# Side-chain changes in a minibinder against ribosomal protein eL30

The target is archaeal eL30, a protein of the large ribosomal subunit. Its binding site is made of several loops, short stretches of helix and one strand residue. The binder is a 69-residue minibinder with three helices. All structures and outcomes here come from computational prediction, and none has been tested by experiment.

Target sequence: MAVDISKEIRRAVDSGKTVFGLKQSSKSVLTGSGKLLIVAGNTPAKIREKAIGEAGVSSIPVYEFNGSGLELGSVCGKPFTVSLMVVEDEGKSKVVEAVTKKAVKAK

Starting binder sequence: GLLAHLTPDQRRITRRAVRRVQRKLTEEKYEDAEAVIQEMMREVPNLAKEMKDFADDMEDELKWVIAAQ

A model of the two together, with the target as the first chain:
Amino acid sequence: MAVDISKEIRRAVDSGKTVFGLKQSSKSVLTGSGKLLIVAGNTPAKIREKAIGEAGVSSIPVYEFNGSGLELGSVCGKPFTVSLMVVEDEGKSKVVEAVTKKAVKAK
Amino acid sequence: GLLAHLTPDQRRITRRAVRRVQRKLTEEKYEDAEAVIQEMMREVPNLAKEMKDFADDMEDELKWVIAAQ
């Protein structure tokens, strides 16, 4: 069964709970609220490294979105760029499952 | 949506600013991206809260990156 991760991201935004940006993402990951970190392709390297490191410490999976922050924002239905975001509650989406299964297979 | 309460001119300014920020990020011109955000906030003082949160967070991201240079 093929899962469209972009559609699942939007479903998580619409039916679940997500936060956007460096500050909210870091807080979510480090406090244990976050379930999945999503990083845009043009996120500055230092910010990307910090966010991925924090996710690693908190044992949270990371999805590197194949597209710019503007494209990720559009996927989320937002009129602004999204360099980082965290899914705290996937709602009706399968985004966390899809990323987790992909990461296991990529082993 | 988030821009619905803005005049057509304000919407145009805001959308242009977001596109410019995106371009400056891709070009790794972080000081320029910061200036675009600051100008947007000055030119459109009645941005919705979520847009202001985006702008504040983007400024924080950029300050962090710029300080690392």

Each mutant is made from the running best, initially the starting binder, and compared with it. All changes are in the binder.

1. The change p.Glu61Ile replaces a helix 3 glutamate that lies against target Leu22 and Ile47 and hydrogen-bonds to target Ser83. The mutant is far inferior by the score. It has no reliable predicted pose, so the cause is uncertain, but a β-branched isoleucine may give up the hydrogen bond without fitting well enough to compensate.

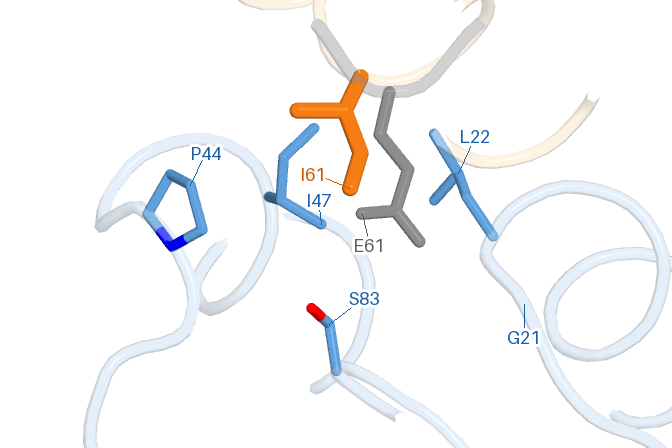
The p.Glu61Ile site, with the old side chain in gray, the new one in orange, and target Gly21, Leu22, Pro44, Ile47 and Ser83 in blue. Dashes in these pictures mark polar contacts in a single prediction; the text goes by what most predictions agree on, which may be fewer bonds.

2. In the binder's N-terminal loop, p.Leu3His alters a leucine resting on target Pro79. The calculation strongly disfavors this mutant and cannot place it with confidence. A polar imidazole is probably a poorer partner than leucine for the nonpolar proline ring.

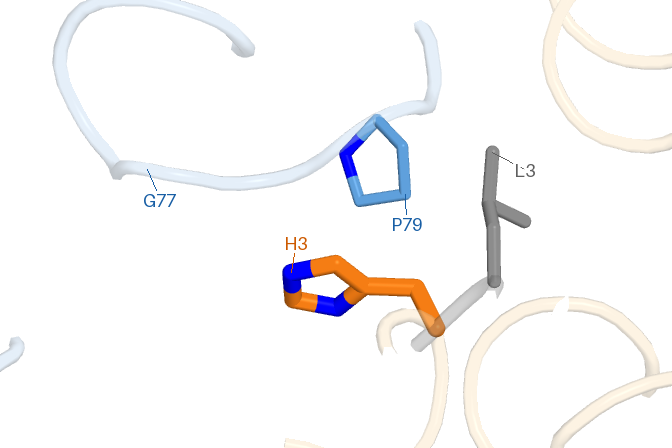
The change p.Leu3His beside target Gly77 and Pro79.

3. This mutant combines p.Asp57Glu and p.Glu61Phe in helix 3. Asp57 sits against target Gly21 and hydrogen-bonds to the backbone of target Leu22 and Lys23, while Glu61 meets target Leu22, Ile47 and Ser83. The pair comes out far behind in the prediction, with no dependable pose. The longer acid may overshoot the backbone, or the rigid ring may crowd its neighbors, but the effects cannot be separated.

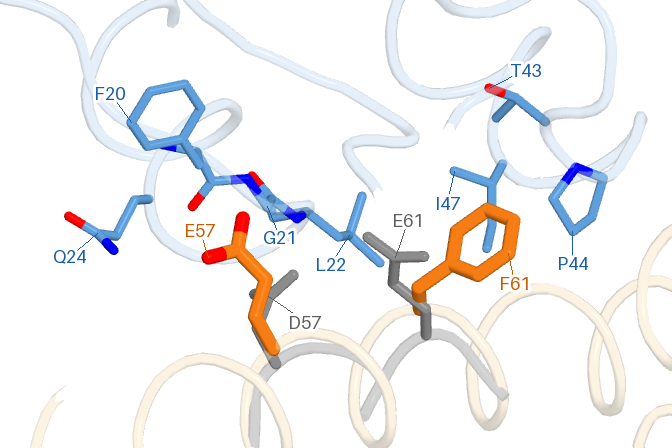
The changes p.Asp57Glu and p.Glu61Phe, overlaid on the earlier pose, near target Gly21, Leu22, Pro44 and Ile47.

4. Here p.Asp57Glu, at the backbone-binding aspartate, accompanies p.Glu50Lys. Glu50, also in helix 3, touches target Lys78 and Phe80 and forms a salt bridge with that lysine. By the score the mutant is greatly inferior, and its placement is unresolved. Charge repulsion could contribute, although the change shared with mutant 3 might be enough alone.

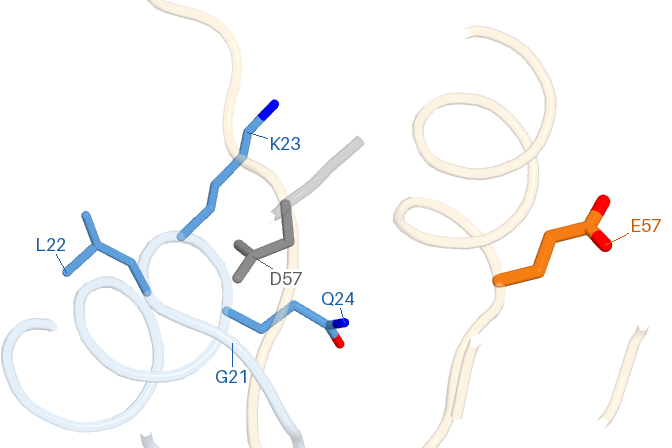
The change p.Asp57Glu, overlaid on the earlier pose, with target Gly21, Leu22, Lys23 and Gln24.

5. The change p.Met58Val shortens a helix 3 residue that only grazes target Thr81 and Ser83. It is heavily disfavored by the calculation, and no trustworthy pose emerges. Such light contacts do not explain the loss. Valine may weaken the helix or the binder's internal packing.

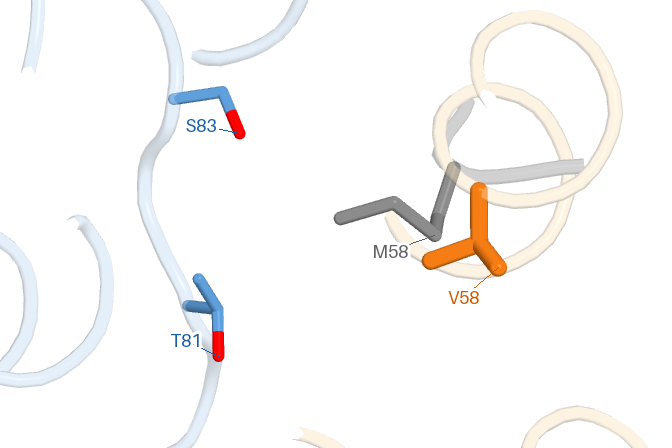
The change p.Met58Val near target Thr81 and Ser83.

6. Next come p.Val18Phe, at a helix 1 valine touching target Phe80, and p.Asp57Leu, at the aspartate bonded to the backbone of target Leu22 and Lys23. The prediction puts this mutant far behind and gives no firm pose. Leucine's side chain cannot accept hydrogen bonds and phenylalanine needs more room than valine, so either could be responsible.

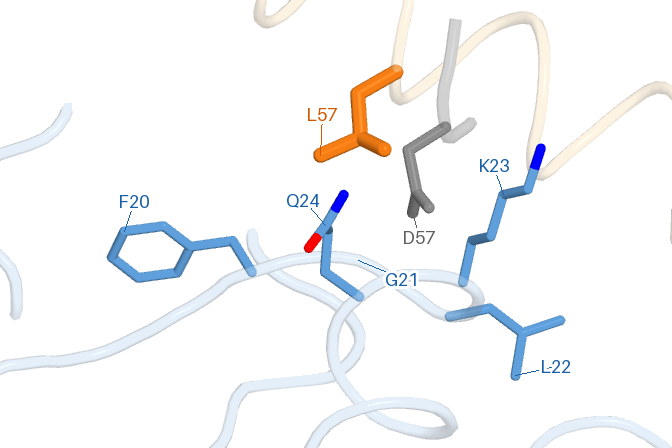
The change p.Asp57Leu alongside target residues Phe20 through Gln24.

7. The changes p.Leu2Glu and p.Phe54Thr affect two neighbors of target Phe80. Leu2, in the N-terminal loop, also touches target Pro79, and Phe54, in helix 3, also touches target Thr81. The combination is much inferior by the score. No convincing complex forms in the model, plausibly because polar residues replace the hydrophobic cover of this target loop.

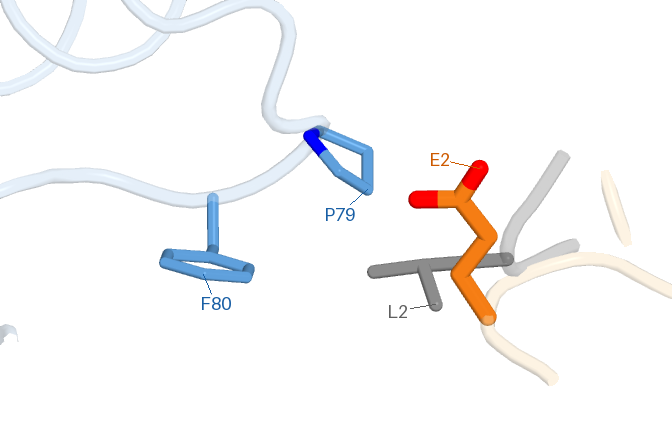
The change p.Leu2Glu, overlaid on the earlier pose, with target Pro79 and Phe80.

8. In this mutant, p.Tyr30Leu replaces a helix 2 ring lying on target Pro44, and p.Asp57Ser shortens the residue that holds the backbone of target Leu22 and Lys23. The calculation disfavors the pair by a wide margin and leaves the pose uncertain. Serine may be too short to keep both hydrogen bonds, though losing the ring against proline could also matter.

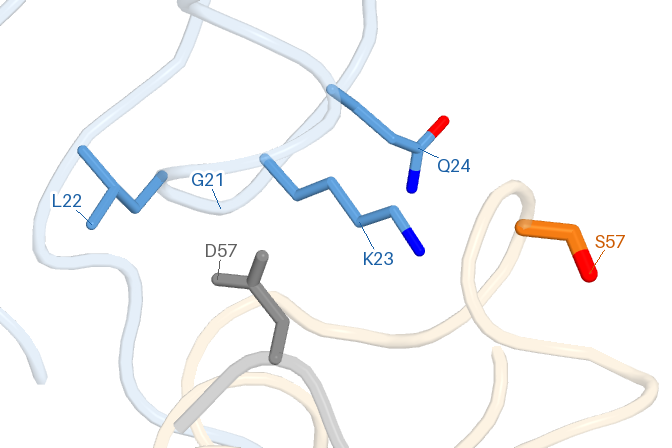
The change p.Asp57Ser, overlaid on the earlier pose, beside target residues Gly21 through Gln24.

9. On its own, p.Phe54Thr removes the ring that meets target Phe80 and Thr81. The mutant comes out far behind, without a reliable pose. This change therefore suffices for a loss like that of mutant 7, probably because threonine cannot replace the broad aromatic surface.

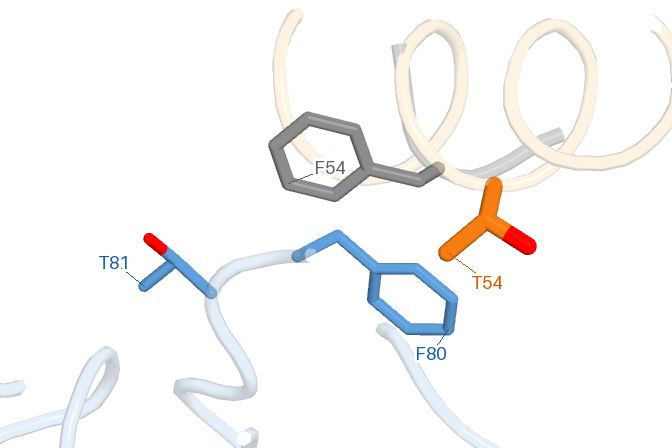
The change p.Phe54Thr next to target Phe80 and Thr81.

10. Late in helix 3, p.Trp64Ile replaces a tryptophan lying across target Lys46, Ile47 and Lys50. The mutant is far superior by the score and becomes the running best. Ile64 touches only target Ile47, while target Leu22 gains packing from binder Asp57 and loses it from Glu61. Removing the bulky indole may let the helix seat more comfortably, even though the new side chain touches less.

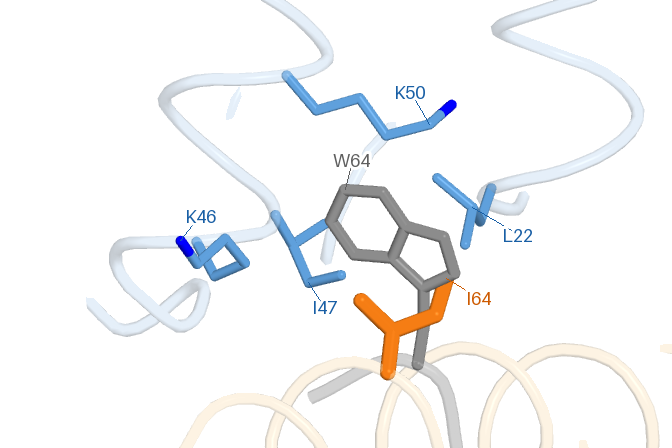
The change p.Trp64Ile with target Leu22, Lys46, Ile47 and Lys50.

11. With Ile64 in place, p.Leu3Tyr alters the leucine on target Pro79. The calculation disfavors the mutant. Tyrosine still rests on the proline, so the contacts offer no clear explanation. Taken with the histidine mutant, the result suggests that an aliphatic side chain fits here better than a ring.

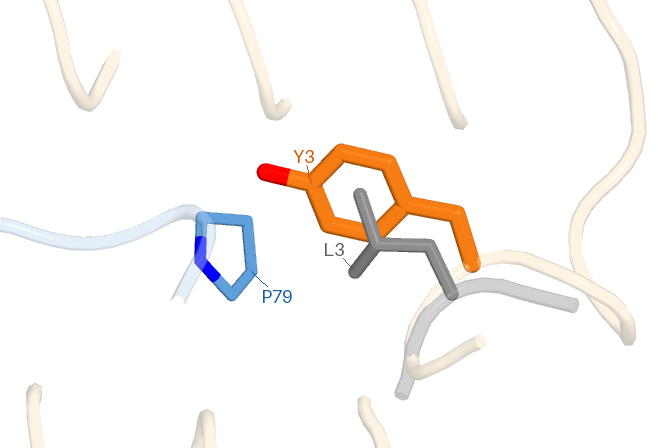
The change p.Leu3Tyr beside target Pro79.

12. The change p.Gln22Thr falls in helix 1, where the glutamine of the running best hydrogen-bonds to target Asn42 and to the backbone of target Leu70, against which it also lies. This mutant comes out far ahead in the prediction and is carried forward. Thr22 stays against Leu70, makes a backbone hydrogen bond with Asn42 and gains a hydrogen bond to target Thr81. A shorter polar side chain may suit this space while losing less freedom on binding.

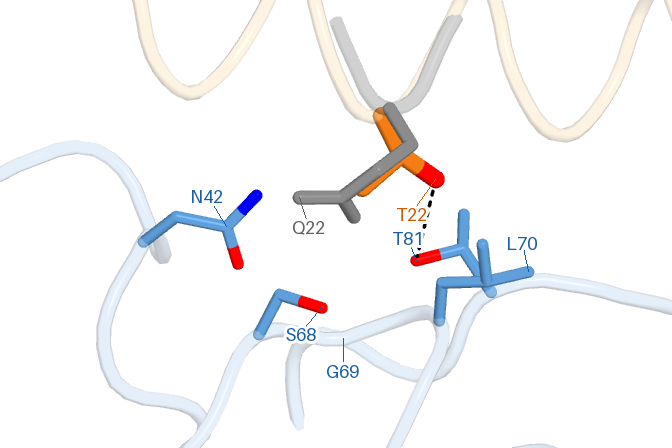
The change p.Gln22Thr among target Asn42, Ser68, Gly69, Leu70 and Thr81.

13. Nearby, p.Arg19Asp reverses the charge of a helix 1 residue that just brushes target Leu70. The score rates the mutant far inferior. Asp19 finds no lasting partner and the binder shifts. Its Leu2 leaves target Pro79 and Phe80, and its Thr22 loses the bond to target Asn42, while its Leu3 reaches target Gly77 and Lys78 and its Thr14 meets Pro79. Arginine's slight contact does not account for this, though its length or charge may help position the helix.

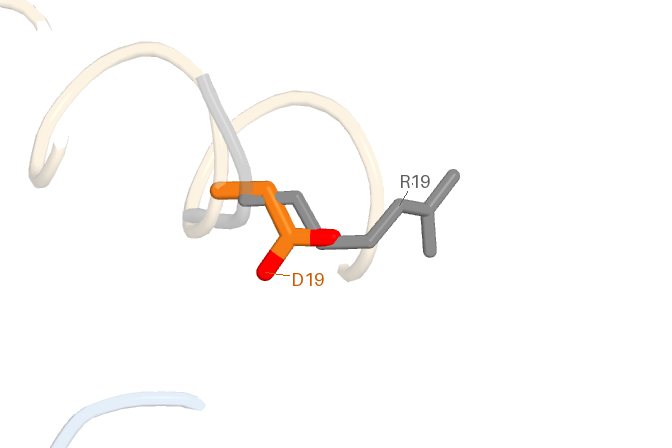
The change p.Arg19Asp, with the old binder overlaid on the new pose and no target residue near enough to draw.

14. This mutant pairs p.Thr22Asp with p.Glu61Met. Thr22 contacts target Asn42, Leu70 and Thr81, and Glu61 touches target Ile47 and hydrogen-bonds to Ser83. The calculation favors the pair, which becomes the running best. Asp22 gives up Thr81, keeps the other contacts, and adds hydrogen bonds to target Asn42, Ser68 and the backbone of Gly69 and Leu70. Met61 loses the Ser83 bond but lies against target Leu22, Pro44 and Ile47, and binder Glu50 no longer packs against target Lys78. The carboxylate probably caps the start of a target helix, and flexible methionine may fit where isoleucine did not in the starting binder. Neither change can be credited alone.

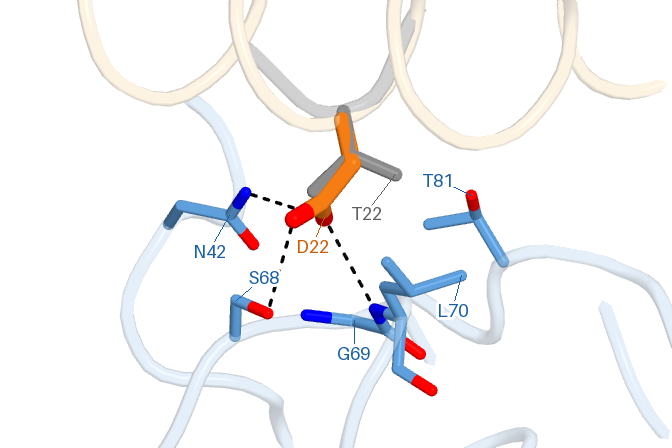
The change p.Thr22Asp with target Asn42, Ser68, Gly69, Leu70 and Thr81.

15. The changes p.Asp22Asn and p.Phe54Thr alter the aspartate bonded to target Asn42, Ser68, Gly69 and Leu70 and the ring against target Phe80 and Thr81. The mutant falls far behind in the prediction and cannot be placed reliably. Since p.Phe54Thr alone is very costly in mutant 9, this says little about asparagine.

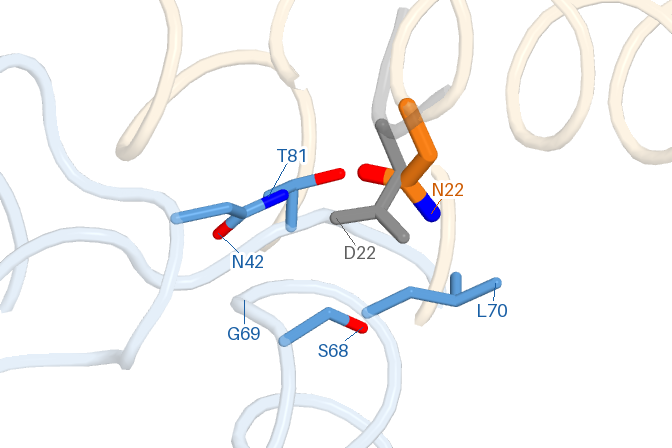
The change p.Asp22Asn, overlaid on the earlier pose, near target Asn42, Ser68, Gly69, Leu70 and Thr81.

16. The change p.Glu50Thr replaces the glutamate that retains its salt bridge to target Lys78 and touches target Phe80. The mutant is about level by the score, so the running best stands. Thr50 keeps the Phe80 contact, and binder Met58 now settles against target Thr81. The salt bridge appears dispensable, perhaps because water competes for its charges.

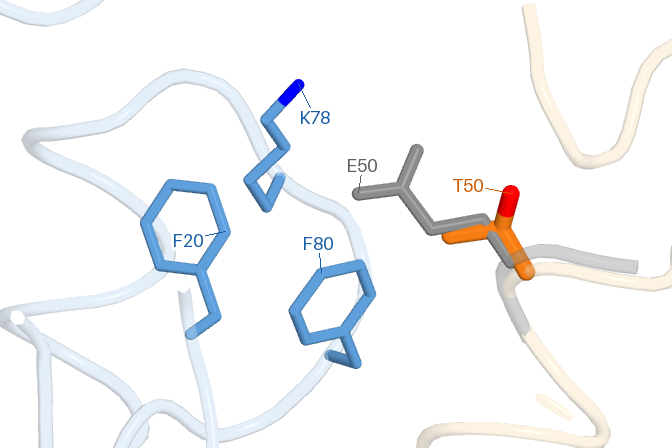
The change p.Glu50Thr with target Phe20, Lys78 and Phe80.

The best design overall is mutant 14, which differs from the start by p.Gln22Asp, p.Glu61Met and p.Trp64Ile. It is far superior to the start by the score, and its interface is predicted with confidence.

Final binder sequence: GLLAHLTPDQRRITRRAVRRVDRKLTEEKYEDAEAVIQEMMREVPNLAKEMKDFADDMEDMLKIVIAAQ

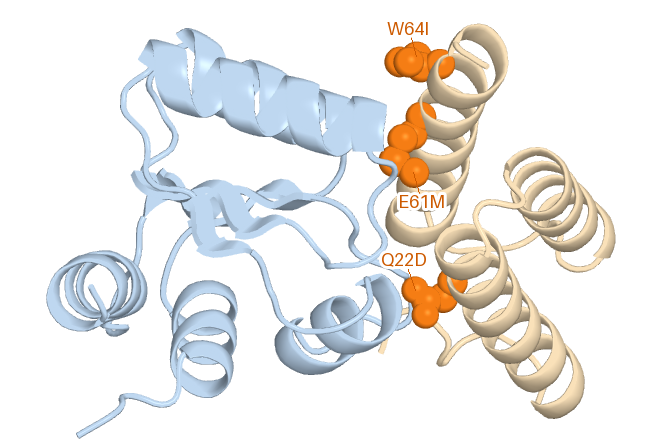
The final complex, with the target in pale blue, the binder in pale orange and the side chains that differ from the start as orange spheres.

The predictions favor a binder that covers two nonpolar patches. Around target Pro79 and Phe80, binder Leu2, Leu3, Val18, Met51 and Phe54 supply the cover, with the clearest evidence for leucine at 3 and phenylalanine at 54. Around target Leu22, Pro44 and Ile47, the favored arrangement has a flexible methionine at 61 and a compact isoleucine at 64, supported by binder Tyr30 and Val65.

The predictions also favor short polar side chains facing the target's backbone. Threonine is preferred to glutamine at binder position 22, and aspartate there does best in company with Met61. Binder Asp57 holds the backbone of target Leu22 and Lys23, and every mutant replacing it is disfavored, although each carries a second change. Position 50 tolerates threonine in place of its salt-bridging glutamate.

The calculations argue against histidine or tyrosine at 3, threonine at 54, tryptophan at 64 and, at least in the starting binder, isoleucine at 61. They also disfavor aspartate at 19 and valine at 58, even though the residues these replace touch the target only lightly.